The target is the SseB protein C-terminal domain-containing protein from Pseudomonadaceae, taken here as the sequence: MSSTIHSTHYADSPDLALAALRHPTLEQALSSACAQLAVREAYLAALRDPAIGPQPRLLLAISGADVRGQRRLAALVAELLPDEVELDLIELADDNLSRAVRERCQAFYCA

The starting binder is a nanobody, numbered sequentially along its chain: EVQLVESGGGLVQAGGSLRLSCVASGITISSSILAWYRQPPGNERDWVATIIGGITDYADSVKGRFTVSRDNAKNTLYLQMNSLEPEDTATYYCWDYNNAIWGQGTLVTVSS

Predicted structure:
């Protein structure tokens, strides 16, 4: 019998390598879009989960904005990234990942 | 196995210049989210610069003096430091955001 010692759940793992990203120029560009799209708060972080794979992953976590606004923001970020960097966009909620984001990162945008 | 190895640190007089190198293995520099940090003696690590693809940004304290560049053929990240001041004295680390890996660091000492 084997026991699982690795988490496979993206949102439930407190062991995810979540690191606040510092890139003021990118953050400023995204802030302009956030203001136009009624975003209330936004965070940018680098995310590593060995269970998902080795690809570099960028996390954009936001509250506010409807689905269309979320898609537009994701498209803007994707145009600025190398093809090899994957983007995850999440809506902040009352879950462990959202709490980790708020605890470990500073919002680059607040309405 | 991902490794980052910094080099190029040393003693330099104020106003001088120094170029640090971070040689990577196990990752491809051109497609990575990377940063330079520094830790002054007895202090926390401070952010210096981040590069995402072709987009680079810097802490206010080093803008105009420090420049990040890459040599993709050598899989190496560089930090060119000009107009150095004693306040730049620190151990400099390169950092891979996605793998959560630091290099061992290279010490820069700026004397007055």
């Amino acid at each position: 019998m084997s026991s699982t010692i690795h988490s496979t759940h993206y949102a439930d793992s407190p062991d995810l390598a979540l690191a606040a990203l510092r890139h003021p120029t990118l953050e400023q560009a995204l802030s302009s879009a956030c203001a136009q799209l009624a975003v209330r708060e936004a965070y940018l972080a680098a995310l590593r989960d060995p269970a998902i794979g080795p690809q570099p992953r960028l996390l954009l976590a936001i509250s506010g904005a409807d689905v269309r606004g979320q898609r537009r923001l994701a498209a803007l970020v994707a145009e600025l990234l190398p093809d090899e960097v994957e983007l995850d966009l999440i809506e902040l909620a009352d879950d462990n990942l959202s709490r980790a984001v708020r605890e470990r990162c500073q919002a680059f945008y607040c309405a | 196995e991902v490794q980052l190895v910094e080099s190029g640190g040393g003693l330099v007089q104020a106003g001088g210049s120094l170029r640090l190198s971070c040689v990577a293995s196990g990752i491809t520099i051109s497609s990575s989210i990377l940063a330079w940090y520094r830790q002054p003696p007895g202090n926390e690590r401070d952010w210096v610069a981040t590069i995402i693809g072709g987009i680079t940004d810097y802490a206010d304290s080093v803008k105009g003096r420090f420049t990040v560049s890459r040599d993709n053929a050598k899989n190496t990240l560089y930090l060119q430091m000009n107009s150095l001041e004693p306040e730049d004295t620190a151990t400099y680390y390169c950092w891979d955001y996605n793998n959560a890996i630091w290099g061992q660091g290279t010490l820069v000492t700026v004397s007055s």

Every structure and outcome described here is a computational prediction, and none has been measured.

The first candidate, S30->T + T50->W, ranks lower than the starting design, which serves as the baseline. It adds a methyl group in the binder's CDR1 loop and a bulky indole in CDR2. Neither design can be placed reliably on the target, so no contact explains the loss.

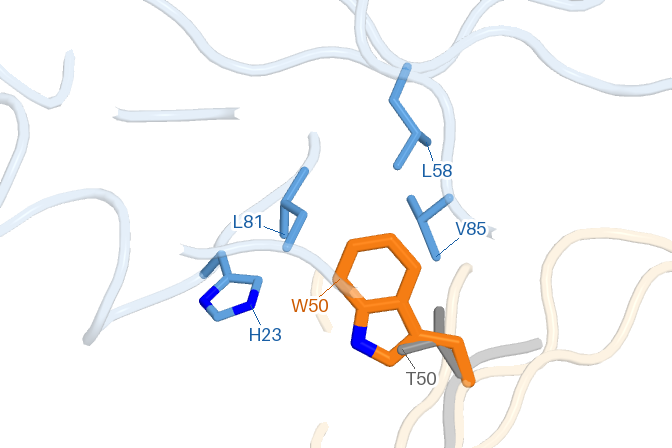
T50->W near target H23, L58, L81 and V85, with the old binder laid onto the new pose, the old side chain gray, the new one orange and target residues blue. Dashes in these pictures mark polar contacts in a single prediction; the text goes by what most predictions agree on, which may be fewer bonds.

G53->S + D57->Q + Y97->A also ranks lower. The binder gives up a flexible glycine and a negative charge in CDR2 and an aromatic ring in CDR3, and its placement remains uncertain.

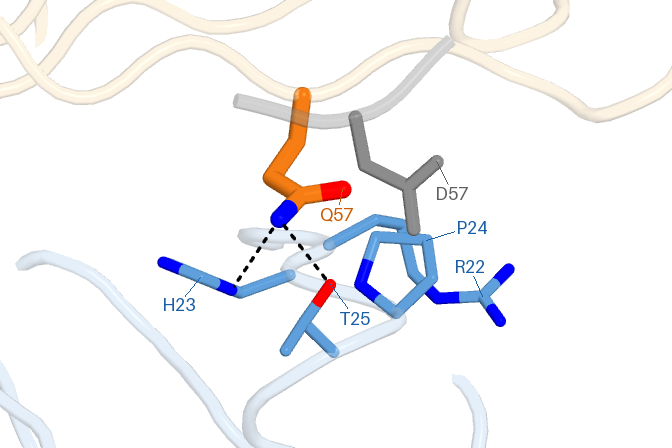
D57->Q beside target R22, H23, P24 and T25.

With S30->G, the ranking is essentially unchanged, and the baseline stays. Removing this small CDR1 side chain frees the backbone but yields no dependable pose.

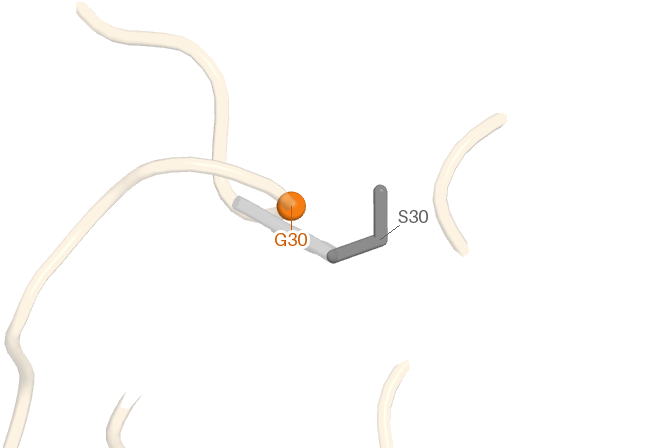
S30->G, with no target residue close enough to be drawn.

T50->D + I55->L ranks below the baseline. CDR2 gains a carboxylate and exchanges one branched hydrocarbon for its isomer, but without a settled interface neither change can be interpreted structurally.

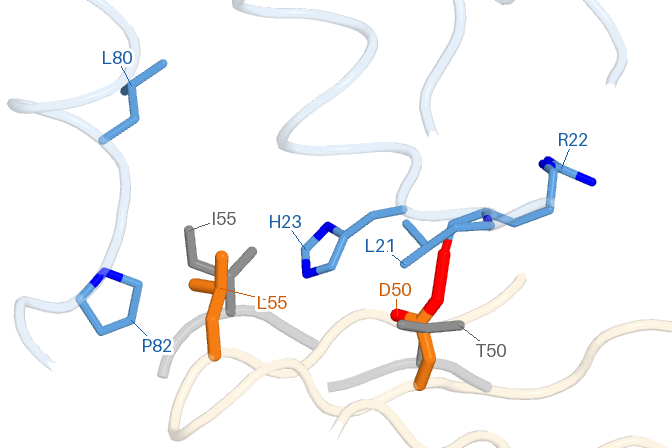
T50->D + I55->L with target L21, R22, H23, L80 and P82.

The candidate S31->Y + T50->S + Y97->L ranks lower as well. An aromatic ring appears in CDR1, another leaves CDR3, and position 50 loses a methyl group, with the binding mode still unresolved.

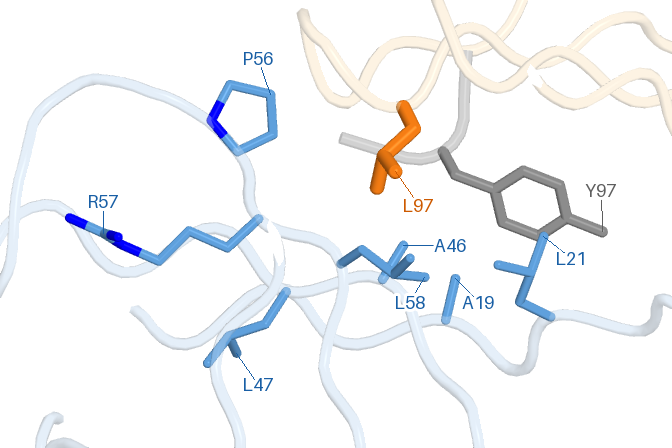
Y97->L among target A19, L21, A46, P56 and L58.

I52->Y + W95->I lowers the ranking. It makes a CDR2 side chain aromatic and a CDR3 side chain aliphatic, and again there are no trustworthy contacts to compare.

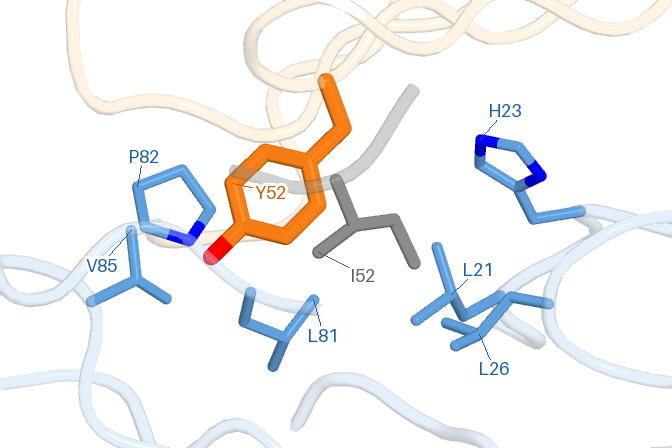
I52->Y near target L21, H23, L26, L81 and P82.

S31->N + I55->K + D57->N likewise ranks lower, leaving the starting design as the baseline. Adding a lysine and neutralizing an aspartate make CDR2 more positive, without defining where the binder sits.

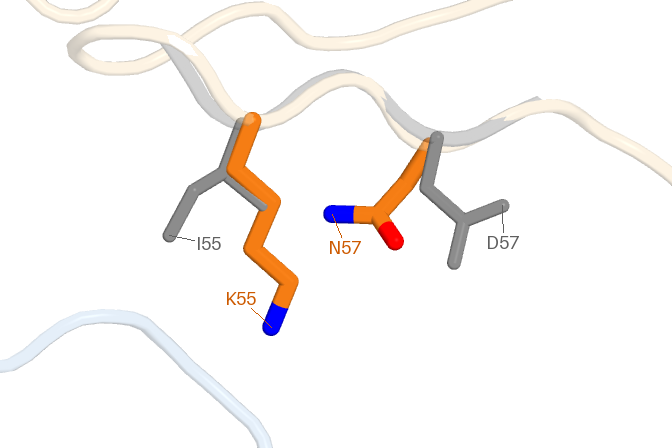
I55->K + D57->N, with the old binder laid onto the new pose and no target residue near enough to draw.

I52->L + I55->K + N98->L ranks higher and becomes the baseline. The binder now takes a well-defined pose. In CDR2, L52 rests against target L21, H23 and L80, and K55 also lies against target L80, as lysine's long hydrocarbon stem allows. In CDR3, L98 meets target P56 and V85, nonpolar partners that plausibly suit leucine better than the amide of asparagine. No single mutation can take the credit, and K55 also occurs in the preceding, unsuccessful candidate.

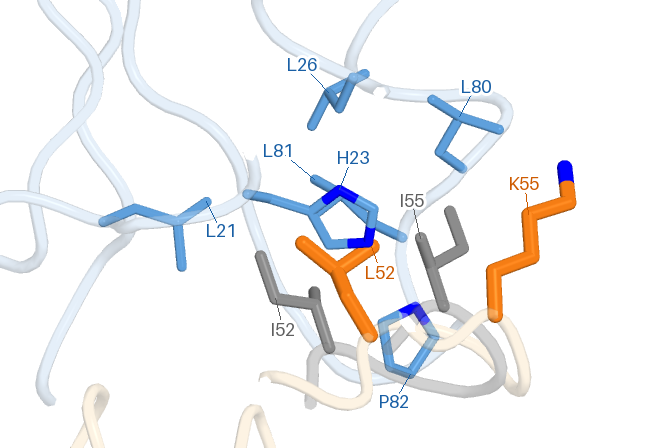
I52->L + I55->K with target L21, H23, L80, L81 and P82.

Against this baseline, L52->P + G53->D ranks far lower. The defined pose disappears, and with it the contacts of binder L52 with target L21, H23 and L80. Proline may distort the loop, while aspartate brings a charge to a spot where binder G53 only grazes target L80. Either could be responsible.

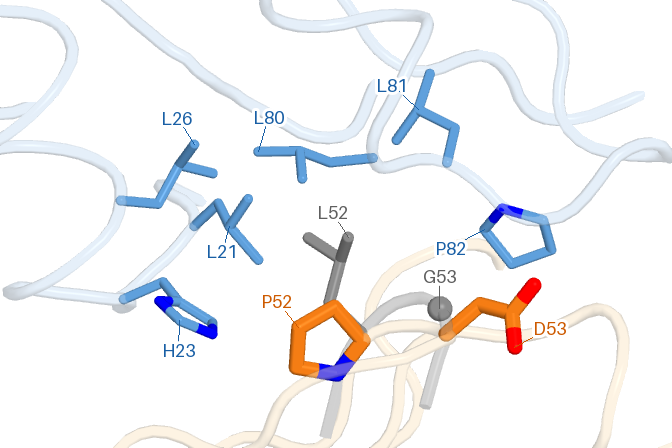
L52->P + G53->D laid onto the earlier pose, near target L21, H23 and L80.

I33->T + D57->E ranks lower, and the placement again becomes uncertain. In the baseline, I33 of CDR1 contacts target L58, while binder D57 lies along target H23, P24 and T25, hydrogen bonding to both the backbone and side chain of T25. Glutamate keeps the charge, but its extra methylene may misplace the carboxylate; threonine, meanwhile, offers less nonpolar surface than isoleucine.

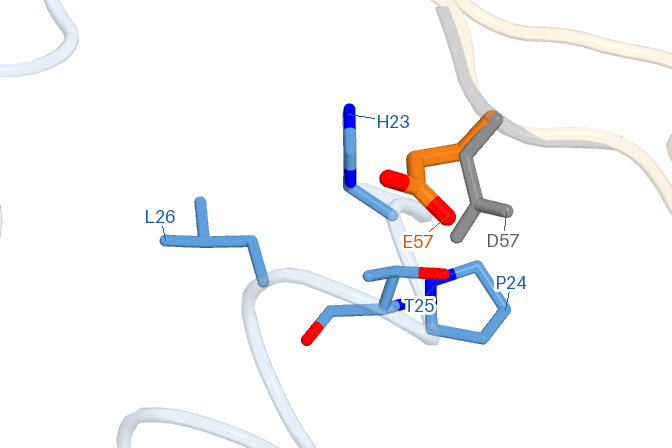
D57->E laid onto the earlier pose, beside target H23, P24, T25 and L26.

For S31->T + Y97->L + L98->R, the ranking is far lower. All the replaced residues engage the target in the baseline: S31 hydrogen bonds to target E84, Y97 covers target A20 and L21 and bonds to the backbone of target R22, and L98 contacts target P56 and V85. No reliable pose survives. Leucine lacks tyrosine's hydroxyl and arginine brings charge to a nonpolar patch, both plausible causes that this candidate cannot separate.

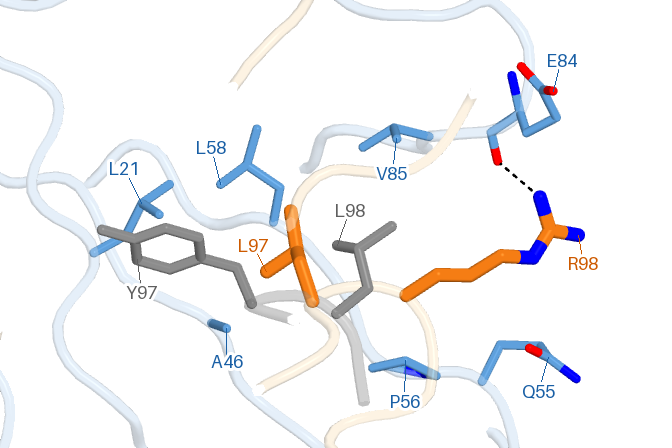
Y97->L + L98->R with target L21, A46, P56, E84 and V85.

L52->Y + W95->V also ranks far below the baseline and has no clear placement. Binder W95 only brushes target A19, whereas L52 is seated against target L21, H23 and L80. A larger, more polar tyrosine may fit that site poorly, although valine at 95 could also disturb the base of CDR3.

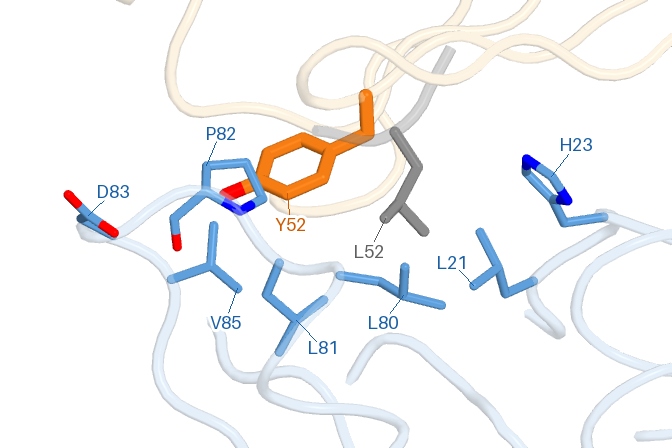
L52->Y laid onto the earlier pose, among target L21, H23, L80, L81 and P82.

The single mutation T56->D ranks higher and is carried forward. Threonine and aspartate alike make only glancing contact with target H23 from this CDR2 position. Elsewhere, binder T50 loses its packing against target H23, as does binder Y97 against target A20. The contacts do not explain the gain.

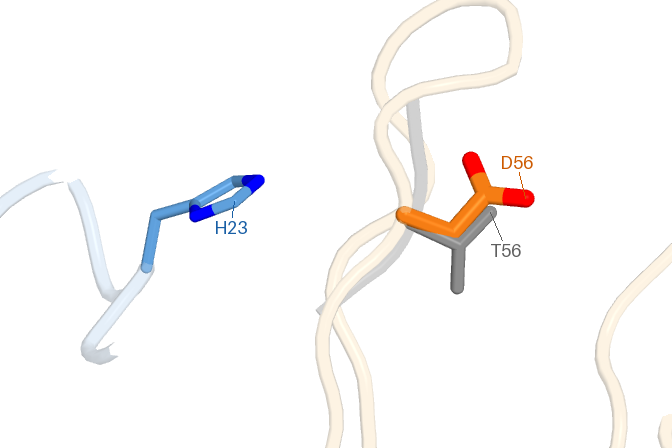
T56->D beside target H23, with the old binder laid onto the new pose.

L52->F ranks lower than the updated baseline. There, binder L52 packs only against target H23, whereas phenylalanine reaches target L21, H23, L26, L58, L80 and L81. Wider contact is therefore no guarantee of a better design. The ring may be too bulky or rigid to sit comfortably, an inference consistent with both tyrosine candidates at this position.

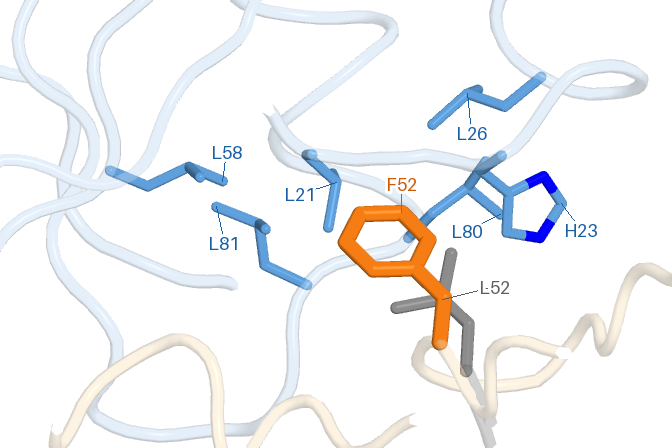
L52->F among target L21, H23, L26, L58, L80 and L81, with the old binder laid onto the new pose.

D56->S + D57->L + N99->E ranks lower too, and the binder adopts a different pose. Its D57 hydrogen bonds to target H23 and T25 in the baseline, which a leucine side chain cannot do; L57 instead lies against target D15, A17 and R48. Binder positions 56 and 99 lose their faint contacts with target H23 and R48, respectively. The loss of a polar anchor at 57 is a likely contributor to the rearrangement.

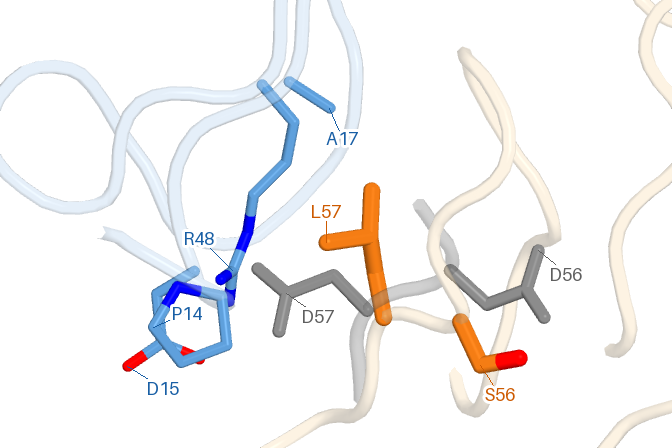
D56->S + D57->L near target P14, D15, A17 and R48, with the old binder laid onto the new pose.

W95->L + A100->L ranks far higher and becomes the baseline. In CDR3, A100 has no persistent contact, but L100 nestles against target A17, A46, L47, R48 and P56, and its backbone hydrogen bonds to R48. Binder L95 merely skims target A19, where W95 by now makes no steady contact. Elsewhere, binder I33 gains packing with target L21, T50 regains target H23, and framework Y37 bonds to the backbone of target A20, while K55 and L98 let go of target L80 and P56. Leucine at 100 appears to fill a largely nonpolar patch on the target's strands, though the smaller residue at 95 may also help the binder settle.

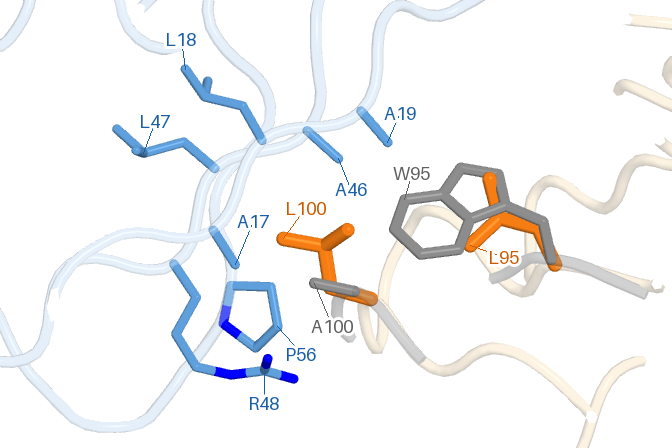
W95->L + A100->L with target A17, A19, A46, L47, R48 and P56, the old binder laid onto the new pose.

I33->L + L95->A + N99->D ranks far lower. The pose shifts: binder position 33 trades target L21 and P82 for P56, A95 has no lasting contact, and D99 forms a salt bridge with target R48 in place of the backbone hydrogen bond from N99. Binder K55 picks up target L80 and L98 picks up target A17 and L18, but Y37, T50 and Y97 lose their respective contacts with target A20, H23 and A19. The new charge pair apparently cannot make up for the disturbed fit.

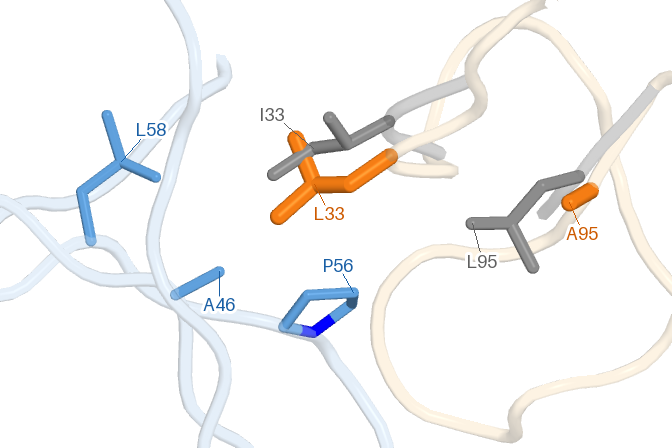
I33->L + L95->A near target A46, P56 and L58, with the old binder laid onto the new pose.

The best design overall carries I52->L + I55->K + T56->D + W95->L + N98->L + A100->L. It ranks far higher than the start and has a confidently predicted interface.

Its sequence is: EVQLVESGGGLVQAGGSLRLSCVASGITISSSILAWYRQPPGNERDWVATILGGKDDYADSVKGRFTVSRDNAKNTLYLQMNSLEPEDTATYYCLDYLNLIWGQGTLVTVSS

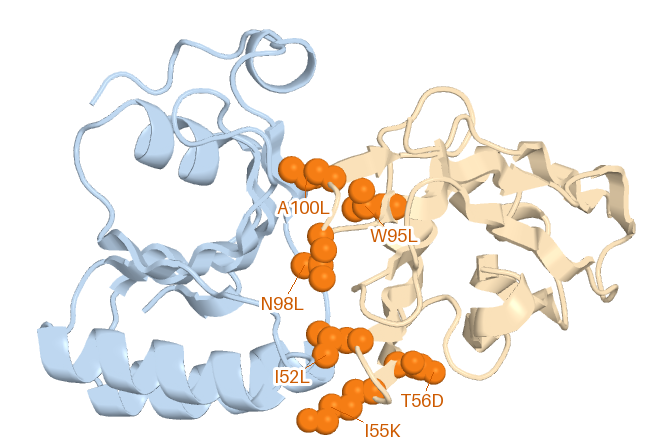
The whole final complex, with the target pale blue, the binder pale orange and side chains that differ from the start as orange spheres.

The predictions favor a binder that combines aliphatic packing with hydrogen bonds along target residues A20 to T25. Leucine suits binder position 52, against target H23, L81 and P82; position 98, against target V85; and position 100, against the strands around target A17 and A46 to R48. Each of these leucines arrives with other mutations, so its individual share is inferred. Binder I33 extends the nonpolar surface to target L21 and P82.

For the polar contacts, the favored binder keeps a short carboxylate at 57 for target T25, and a tyrosine at 97 that both packs and bonds to the backbone of target A20 and R22. Binder Y37 and T50 bond to that same stretch, W47 covers target R22 and P24, and the binder's backbone reaches target H23 from position 55 and target R48 from 99 and 100. Aspartate is preferred to threonine at 56, for no evident structural reason. The predictions argue against aromatic residues at 52 and, on the weaker evidence of combined mutations, against proline there, arginine at 98, and replacing I33, D57 or Y97. Extra contacts or a salt bridge are not enough in themselves to raise the ranking.